# Designing a nanobody against a bacterial membrane lipoprotein

An isoleucine stands out on one strand of the target, a membrane lipoprotein from Gammaproteobacteria. The starting nanobody gathers an isoleucine, a tryptophan and a tyrosine around it. All structures and binding outcomes here are computed predictions, not measurements.

Target sequence: MSVQKPMTLRKIPSIALAITLYGMLSACAGAPLPPADNGASRAVAVPAGDGLLLERLRASLRARGWALMSYDANALEQNRAYNGLARQAKYRLTLSEDRIGNCQDGMPSFLYNAAVIENLNGHVVFALTGANCLDTTISRFEAGLDRNDLQVPRIGAGG

Starting binder: QLQLQESGPGLVKPSETLSLTCTVSGGSVSTSGYSWGWIRQPPGKGLEWIGDINDRGTTNYNPSLENRVTISVDTSKNQFSLKLSSVTAADTAVYYCARPPIEGDDDPDSYVRGQGTLVTVSS

Predicted starting complex, target first:
Amino acid sequence: MSVQKPMTLRKIPSIALAITLYGMLSACAGAPLPPADNGASRAVAVPAGDGLLLERLRASLRARGWALMSYDANALEQNRAYNGLARQAKYRLTLSEDRIGNCQDGMPSFLYNAAVIENLNGHVVFALTGANCLDTTISRFEAGLDRNDLQVPRIGAGG
Amino acid sequence: QLQLQESGPGLVKPSETLSLTCTVSGGSVSTSGYSWGWIRQPPGKGLEWIGDINDRGTTNYNPSLENRVTISVDTSKNQFSLKLSSVTAADTAVYYCARPPIEGDDDPDSYVRGQGTLVTVSS
């Protein structure tokens, strides 16, 4: 049973906050400048690995403008390094995938758990569980991304 | 309604062939568009897909096992089978038969898995 949480009312664009902070710090002559925006507001951390489902979910995120960085899920959990990850990426993908067979014409099928989590506060933006063919799994993930407006925000476009 | 039940020996000696049968009830192994497959879970480890056979007799096997695996169907008994040759202790696992999901309109029951049977490879 795949479940997506209804979750649109609390989305807060990060861009206005980043712009305000950047502008304030430019006024300090002689003080060290803050680190430049490393793109964290436009980044998703994805698990390291080369699983077929994982690579297709990466492609779905890239198509929506996200920069991806790898993380080691076991090391993150063991070291509890969530705050460090939040400085590098706004969200992370979690994924477990088990190949459970083939669908028609050899398309792989998976038992999976996937979630997109906001790193700063641990909020699960959406989660999916299921046993599906590859194409259905991708479609469900992309629907979750789209329903939650998980695409890189436009800056300065027609305002 | 569709049910899968594994059967076969729970103990197999090293170098011999592990042989399991899955009996299908509430449906047919010949149903168009479905595949029938085997997965296993070694103690303390994740699931490992072994292989499957589709309604046209085409097999797909996990490359790590493919030189030792045969999956076949007996339509007259509504069964499908796994043979895994030359077993070692590493093949000790809970073995499940399954009907993988199909693409298209989602049936909430499209993925079906048996209860599992432990096979121990030991002298």
């Amino acid at each position: 049973m795949s479940v997506q949480k209804p979750m649109t009312l609390r989305k807060i664009p990060s861009i206005a906050l980043a712009i305000t902070l950047y502008g304030m710090l430019s006024a300090c002559a002689g003080a060290p400048l803050p680190p430049a925006d490393n793109g964290a507001s436009r980044a998703v951390a994805v698990p390291a690995g080369d699983g077929l489902l994982l690579e297709r979910l990466r492609a779905s995120l890239r198509a929506r403008g996200w920069a991806l960085m790898s993380y080691d899920a076991n090391a993150l959990e063991q070291n509890r390094a969530y705050n460090g990850l939040a400085r590098q990426a706004k969200y992370r993908l979690t994924l477990s995938e088990d190949r459970i067979g083939n669908c028609q014409d050899g398309m792989p099928s998976f038992l999976y758990n996937a979630a997109v989590i906001e790193n700063l506060n641990g909020h699960v933006v959406f989660a999916l569980t299921g046993a599906n063919c590859l194409d259905t799994t991708i479609s469900r993930f992309e629907a979750g991304l789209d329903r939650n407006d998980l695409q890189v925000p436009r800056i300065g476009a027609g305002g | 309604q569709l049910q899968l039940q594994e059967s076969g020996p729970g103990l197999v000696k090293p170098s011999e062939t592990l042989s399991l049968t899955c009996t299908v009830s509430g449906g047919s192994v010949s149903t168009s568009g479905y595949s029938w497959g085997w997965i296993r879970q070694p103690p303390g480890k994740g699931l490992e897909w072994i292989g499957d056979i589709n309604d046209r007799g085409t097999t797909n096997y996990n490359p790590s096992l493919e030189n030792r695996v045969t999956i076949s169907v007996d339509t007259s008994k509504n069964q499908f089978s796994l043979k895994l040759s030359s077993v070692t202790a590493a093949d000790t696992a809970v073995y499940y038969c399954a009907r993988p999901p199909i693409e298209g309109d989602d049936d909430p029951d499209s993925y079906v898995r048996g209860q599992g049977t432990l096979v121990t490879v030991s002298s």

Numbering runs sequentially along each chain, not by an antibody scheme. That target isoleucine is I100, and its binder partners are framework residues I39 and W49 and Y111 in the CDR3 loop.

## 1. I102M

Binder I102, in CDR3, grazes target C103 and C133. Is predicted binding lower or higher after I102M?

Lower, so the starting design remains the current lead. The variant cannot be placed reliably on the target, which leaves the cause unclear.

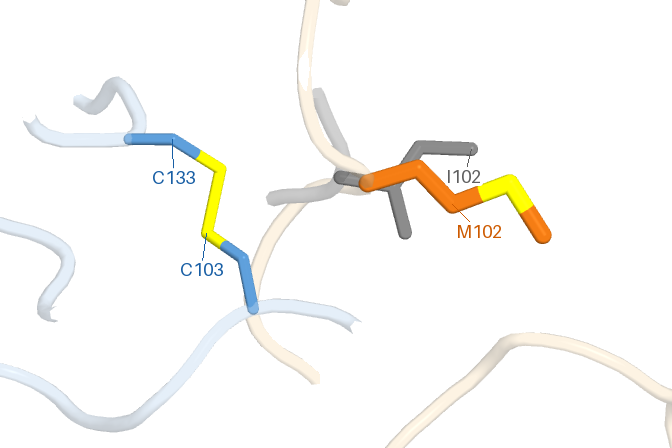
I102M beside target C103 and C133, with the old side chain gray, the new one orange and target residues blue. Throughout, dashed lines are the polar contacts of just the one model drawn; the text follows the consensus of the predictions, so the two can differ.

## 2. D52E

In CDR2, binder D52 hydrogen-bonds to the backbone of target N102. Is the D52E variant expected to bind more tightly or more loosely than the current lead?

Far more loosely, and D52 stays. No dependable pose emerges. Glutamate keeps the charge but adds a carbon, so the hydrogen bond probably depends on aspartate's shorter reach.

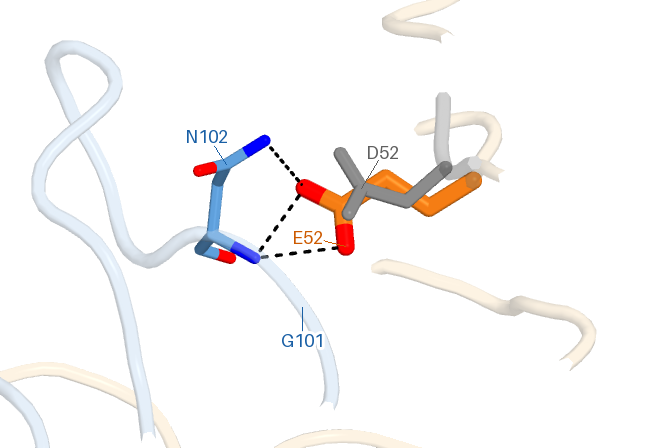
D52E with target G101 and N102.

## 3. E103R

Binder E103, in CDR3, sits near another negative charge, target D135. Does E103R reduce predicted binding?

No, it increases it, and this variant becomes the current lead. R103 forms salt bridges with target D105 and D135, rests against Q104, D105, M107 and C133, and makes a backbone hydrogen bond to Q104. Turning repulsion into attraction likely helps, as does the added packing.

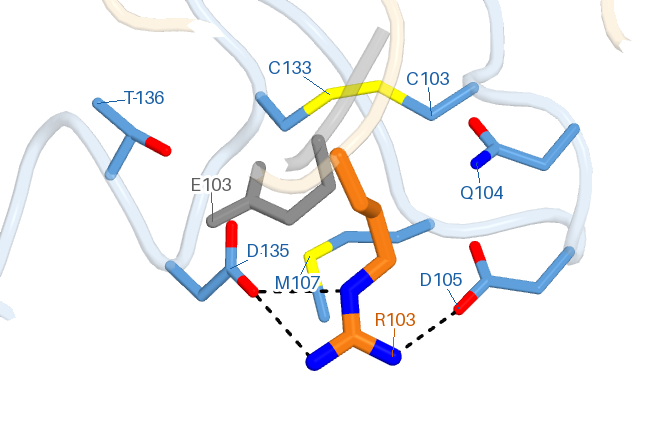
E103R among target Q104, D105, M107, C133 and D135.

## 4. S35T, I102V and R103L

Binder S35, in CDR1, brushes target N102, binder I102 now leans on target Q104, and R103 holds its salt bridges. Is modelled binding lower or higher after S35T, I102V and R103L together?

Lower, and none is kept. T35 gains a hydrogen bond to the target N102 backbone, while V102 only skims target Q104 and C133. L103 preserves much of arginine's packing but cannot form salt bridges. The lost charge is a plausible cause, though the mutations are not separated.

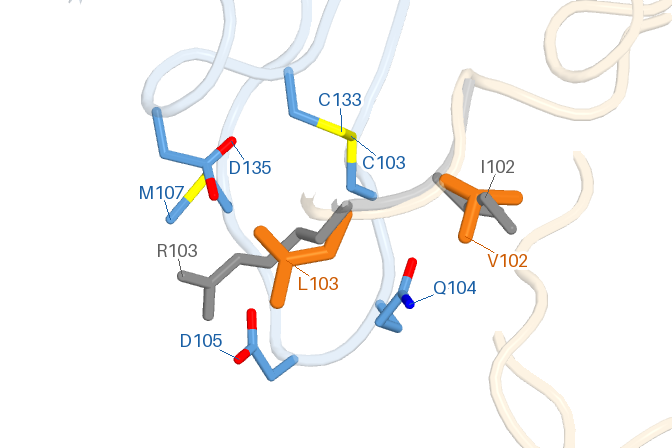
R103L and I102V near target Q104, D105, C133 and D135.

## 5. P101N

Binder P101, in CDR3, lies against target S109 and N132. Would you expect the P101N variant to bind more tightly or more loosely?

Much more loosely, by prediction, so proline stays. The model finds no trustworthy placement. Proline's ring restricts the backbone and may hold the loop in a shape that fits these target strands.

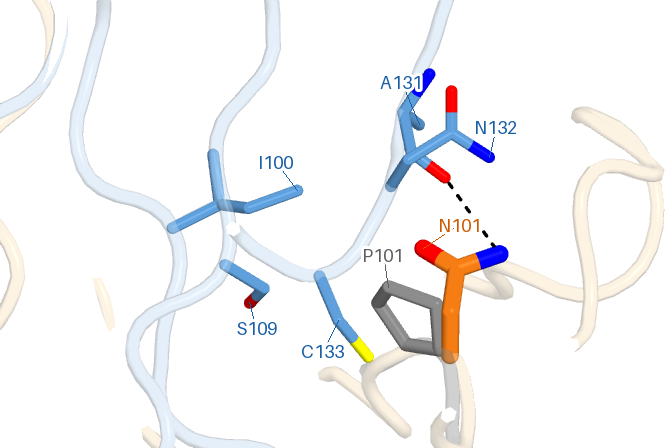
P101N with target S109, A131 and N132.

## 6. N60K

Binder N60, in CDR2, makes only glancing contact with target N102. Does N60K reduce computed binding?

No, binding holds, and the current lead is unchanged. K60 just reaches target N102 and G106, and binder D52 gains a hydrogen bond to N102. Position 60 seems too peripheral to matter much.

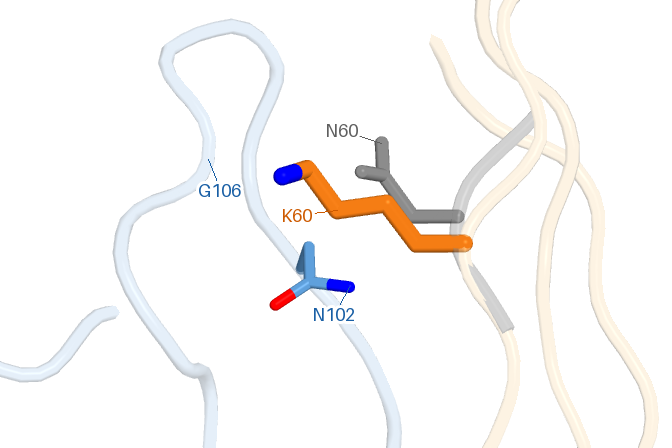
N60K near target N102 and G106.

## 7. G104S

Binder G104, in CDR3, lightly touches target T136. Is predicted binding lower or higher after G104S?

Neither; it is essentially the same, so glycine stays. S104 hydrogen-bonds to target D135 and makes a backbone hydrogen bond to T136. However, binder R103 loses its salt bridge with target D105 and its packing against M107 and C133. The gains and losses may cancel.

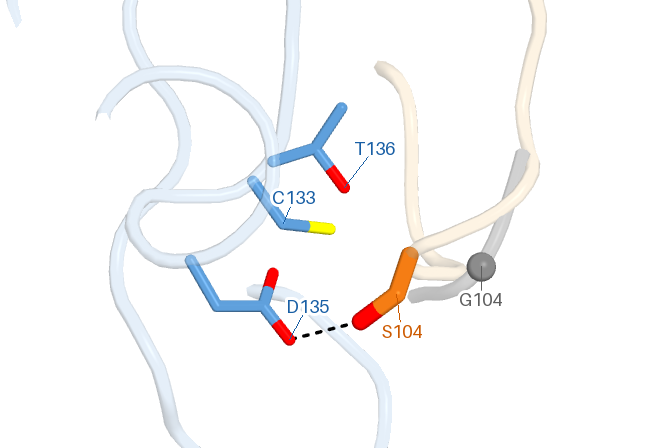
G104S beside target C133, D135 and T136.

## 8. D105R

The binder's own D105, in CDR3, grazes target N132. Is the D105R variant predicted to bind more tightly or more loosely?

More tightly, and D105R joins E103R in the current lead. R105 merely brushes target N132 and T136, while binder P101 gains packing against target I100. Direct contacts explain little here, but replacing a negative charge with a positive one may suit the acidic surface around target D135.

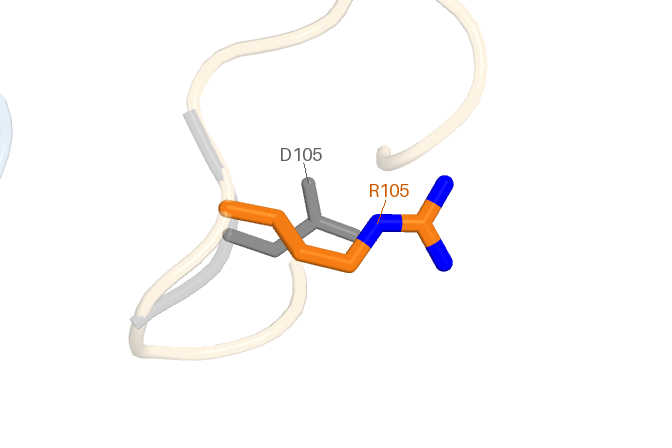
D105R on the binder, with no target residue close enough to be drawn.

## 9. G104P

Binder G104 still sits at the edge of target T136. Does G104P reduce modelled binding?

Yes, it does, and the current lead stands. P104 finds no lasting target contact, although binder L47 gains a backbone hydrogen bond to target D98. With these neighbors in the loop, proline may impose an unhelpful bend.

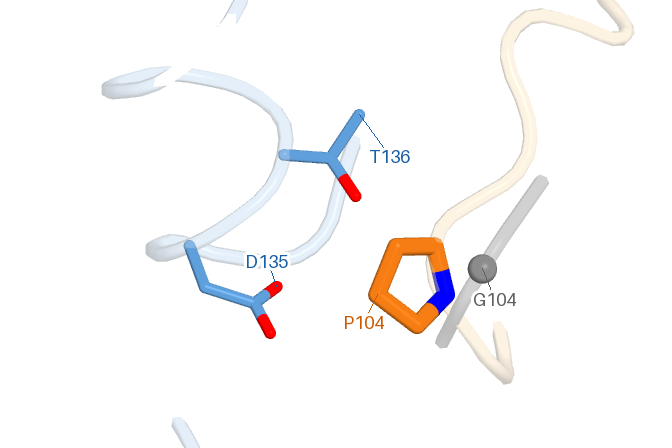
G104P near target D135 and T136.

## 10. G33L, P100N and I102L

Binder G33, in CDR1, makes a backbone hydrogen bond to target Q104. In CDR3, P100 rests on target G101 and N102, and I102 skims target Q104 and C133. Is computed binding lower or higher after G33L, P100N and I102L?

Lower, so all are dropped. L102 settles against target C103 and Q104, but L33 has no stable contact and N100 only grazes target I100 and G101. Binder P101 also loses packing with target I100 and S109. These losses probably outweigh the gain, though no single mutation can be blamed.

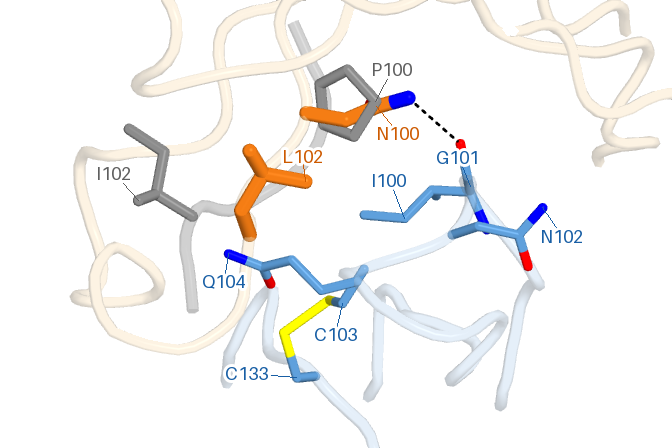
I102L and P100N along target I100 to Q104, with the old binder laid onto the new pose.

## 11. N60G

Binder N60 lies just within reach of target N102 and G106. Should the N60G variant bind more tightly or more loosely?

Neither; it is predicted to bind about as well, and N60 stays. G60 still brushes target N102. Elsewhere, binder D106 gains a salt bridge with target R140, and binder R103 loses packing against target Q104. Tolerance of both lysine and glycine suggests that this side chain contributes little.

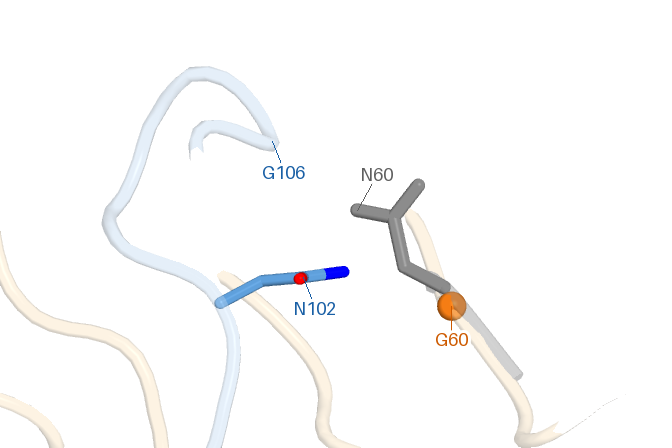
N60G beside target N102 and G106.

## 12. P101L, R103K and D106I

In CDR3, binder P101 nestles among target I100, S109, A131 and N132. Binder R103 pairs with target D135 and packs nearby, while binder D106 grazes target N132, T136 and R140. Do P101L, R103K and D106I together reduce predicted binding?

Yes, greatly, and none is carried forward. There is no reliable pose to inspect. Given trial 5, losing proline is the main suspect, but the other mutations may contribute.

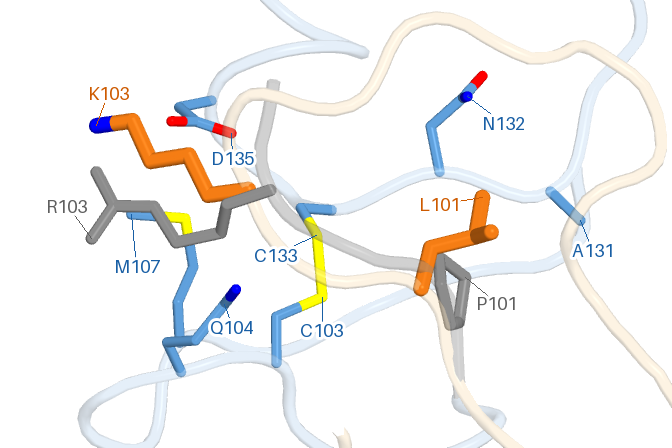
R103K and P101L near target A131, N132 and D135, with the variant laid onto the earlier design's pose.

## 13. P101V

Binder P101 keeps its seat among target I100, S109, A131 and N132. Is modelled binding lower or higher after P101V, which supplies a nonpolar side chain of similar size?

Far lower, so proline remains. V101 still packs against target C103, S109, A131 and N132, but binder W49 and D52 lose their hold on target N102, including the hydrogen bond to its backbone. Proline therefore seems to supply a shape that supports the wider interface.

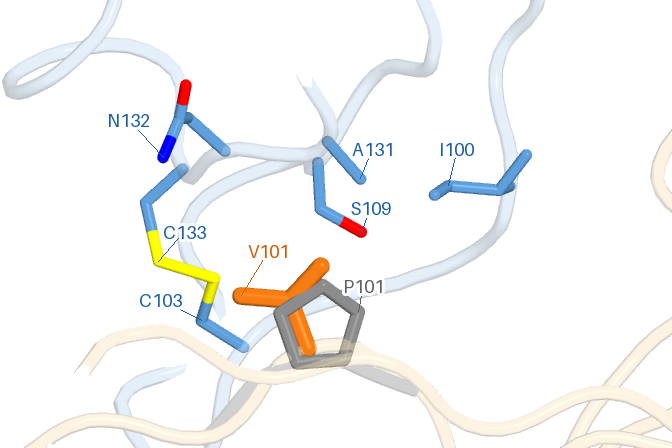
P101V among target I100, S109, A131 and N132, with the old binder laid onto the new pose.

## 14. S35L

Binder S35, in CDR1, makes faint contact with target N102. Is the S35L variant expected to bind more tightly or more loosely?

More loosely, and serine stays. L35 reaches target C103, but packing is lost between binder D52 and target N102, and between binder R103 and target Q104 and C133. Leucine's bulk may displace its neighbors.

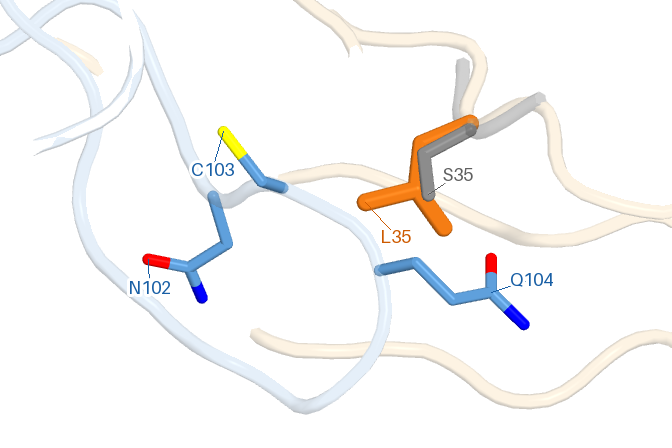
S35L with target N102, C103 and Q104.

## 15. I102F, G104P and Y111F

In CDR3, binder I102 skims target Q104 and C133, G104 brushes target T136, and Y111 lies against target I100 and A131. Do I102F, G104P and Y111F together reduce computed binding?

No, they increase it, and all are kept. F102 packs against target C103 and Q104, with a backbone-to-backbone hydrogen bond to Q104. P104 rests on target D105 and makes a backbone hydrogen bond to T136. F111 retains tyrosine's contacts and adds target L111, a natural nonpolar partner. Some packing against target N102 and Q104 is lost elsewhere.

Since G104P alone lowers predicted binding, the phenylalanines may either change how proline fits or outweigh its cost. No single mutation can take the credit.

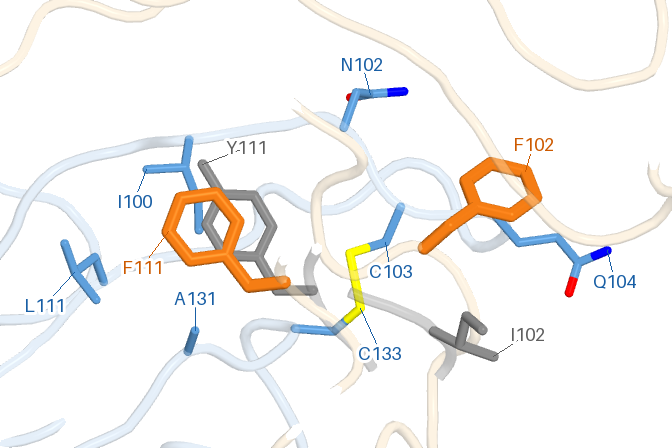
Y111F and I102F with target I100, C103, Q104, L111 and A131.

## What this target wants

The best design overall carries I102F, E103R, G104P, D105R and Y111F. It is predicted to bind far better than the start, with a confidently modelled interface.

Final binder: QLQLQESGPGLVKPSETLSLTCTVSGGSVSTSGYSWGWIRQPPGKGLEWIGDINDRGTTNYNPSLENRVTISVDTSKNQFSLKLSSVTAADTAVYYCARPPFRPRDDPDSFVRGQGTLVTVSS

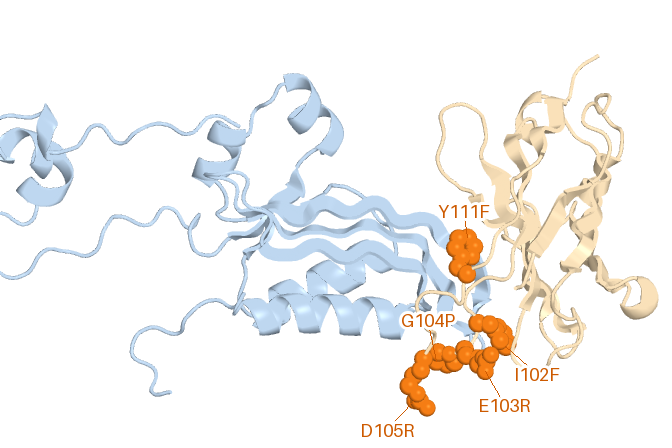
The whole final complex, with the target pale blue, the binder pale orange and side chains that differ from the start as orange spheres.

The predictions favor a nonpolar cover for target I100, supplied by binder I39, W49, P101 and F111. Hydrogen bonds involving backbone atoms line the same stretch, joining binder L47, D52 and F102 to target D98, N102 and Q104, respectively.

They also favor arginine over acidic residues at binder positions 103 and 105. Neither arginine is among the final model's firm contacts, so the benefit may partly reflect overall charge. Phenylalanines at 102 and 111 with proline at 104 are supported only as a set, while position 60 is tolerant.

On the binder, the predictions argue against replacing P101, lengthening D52, putting leucine at 35 or methionine at 102, and adding proline at 104 by itself.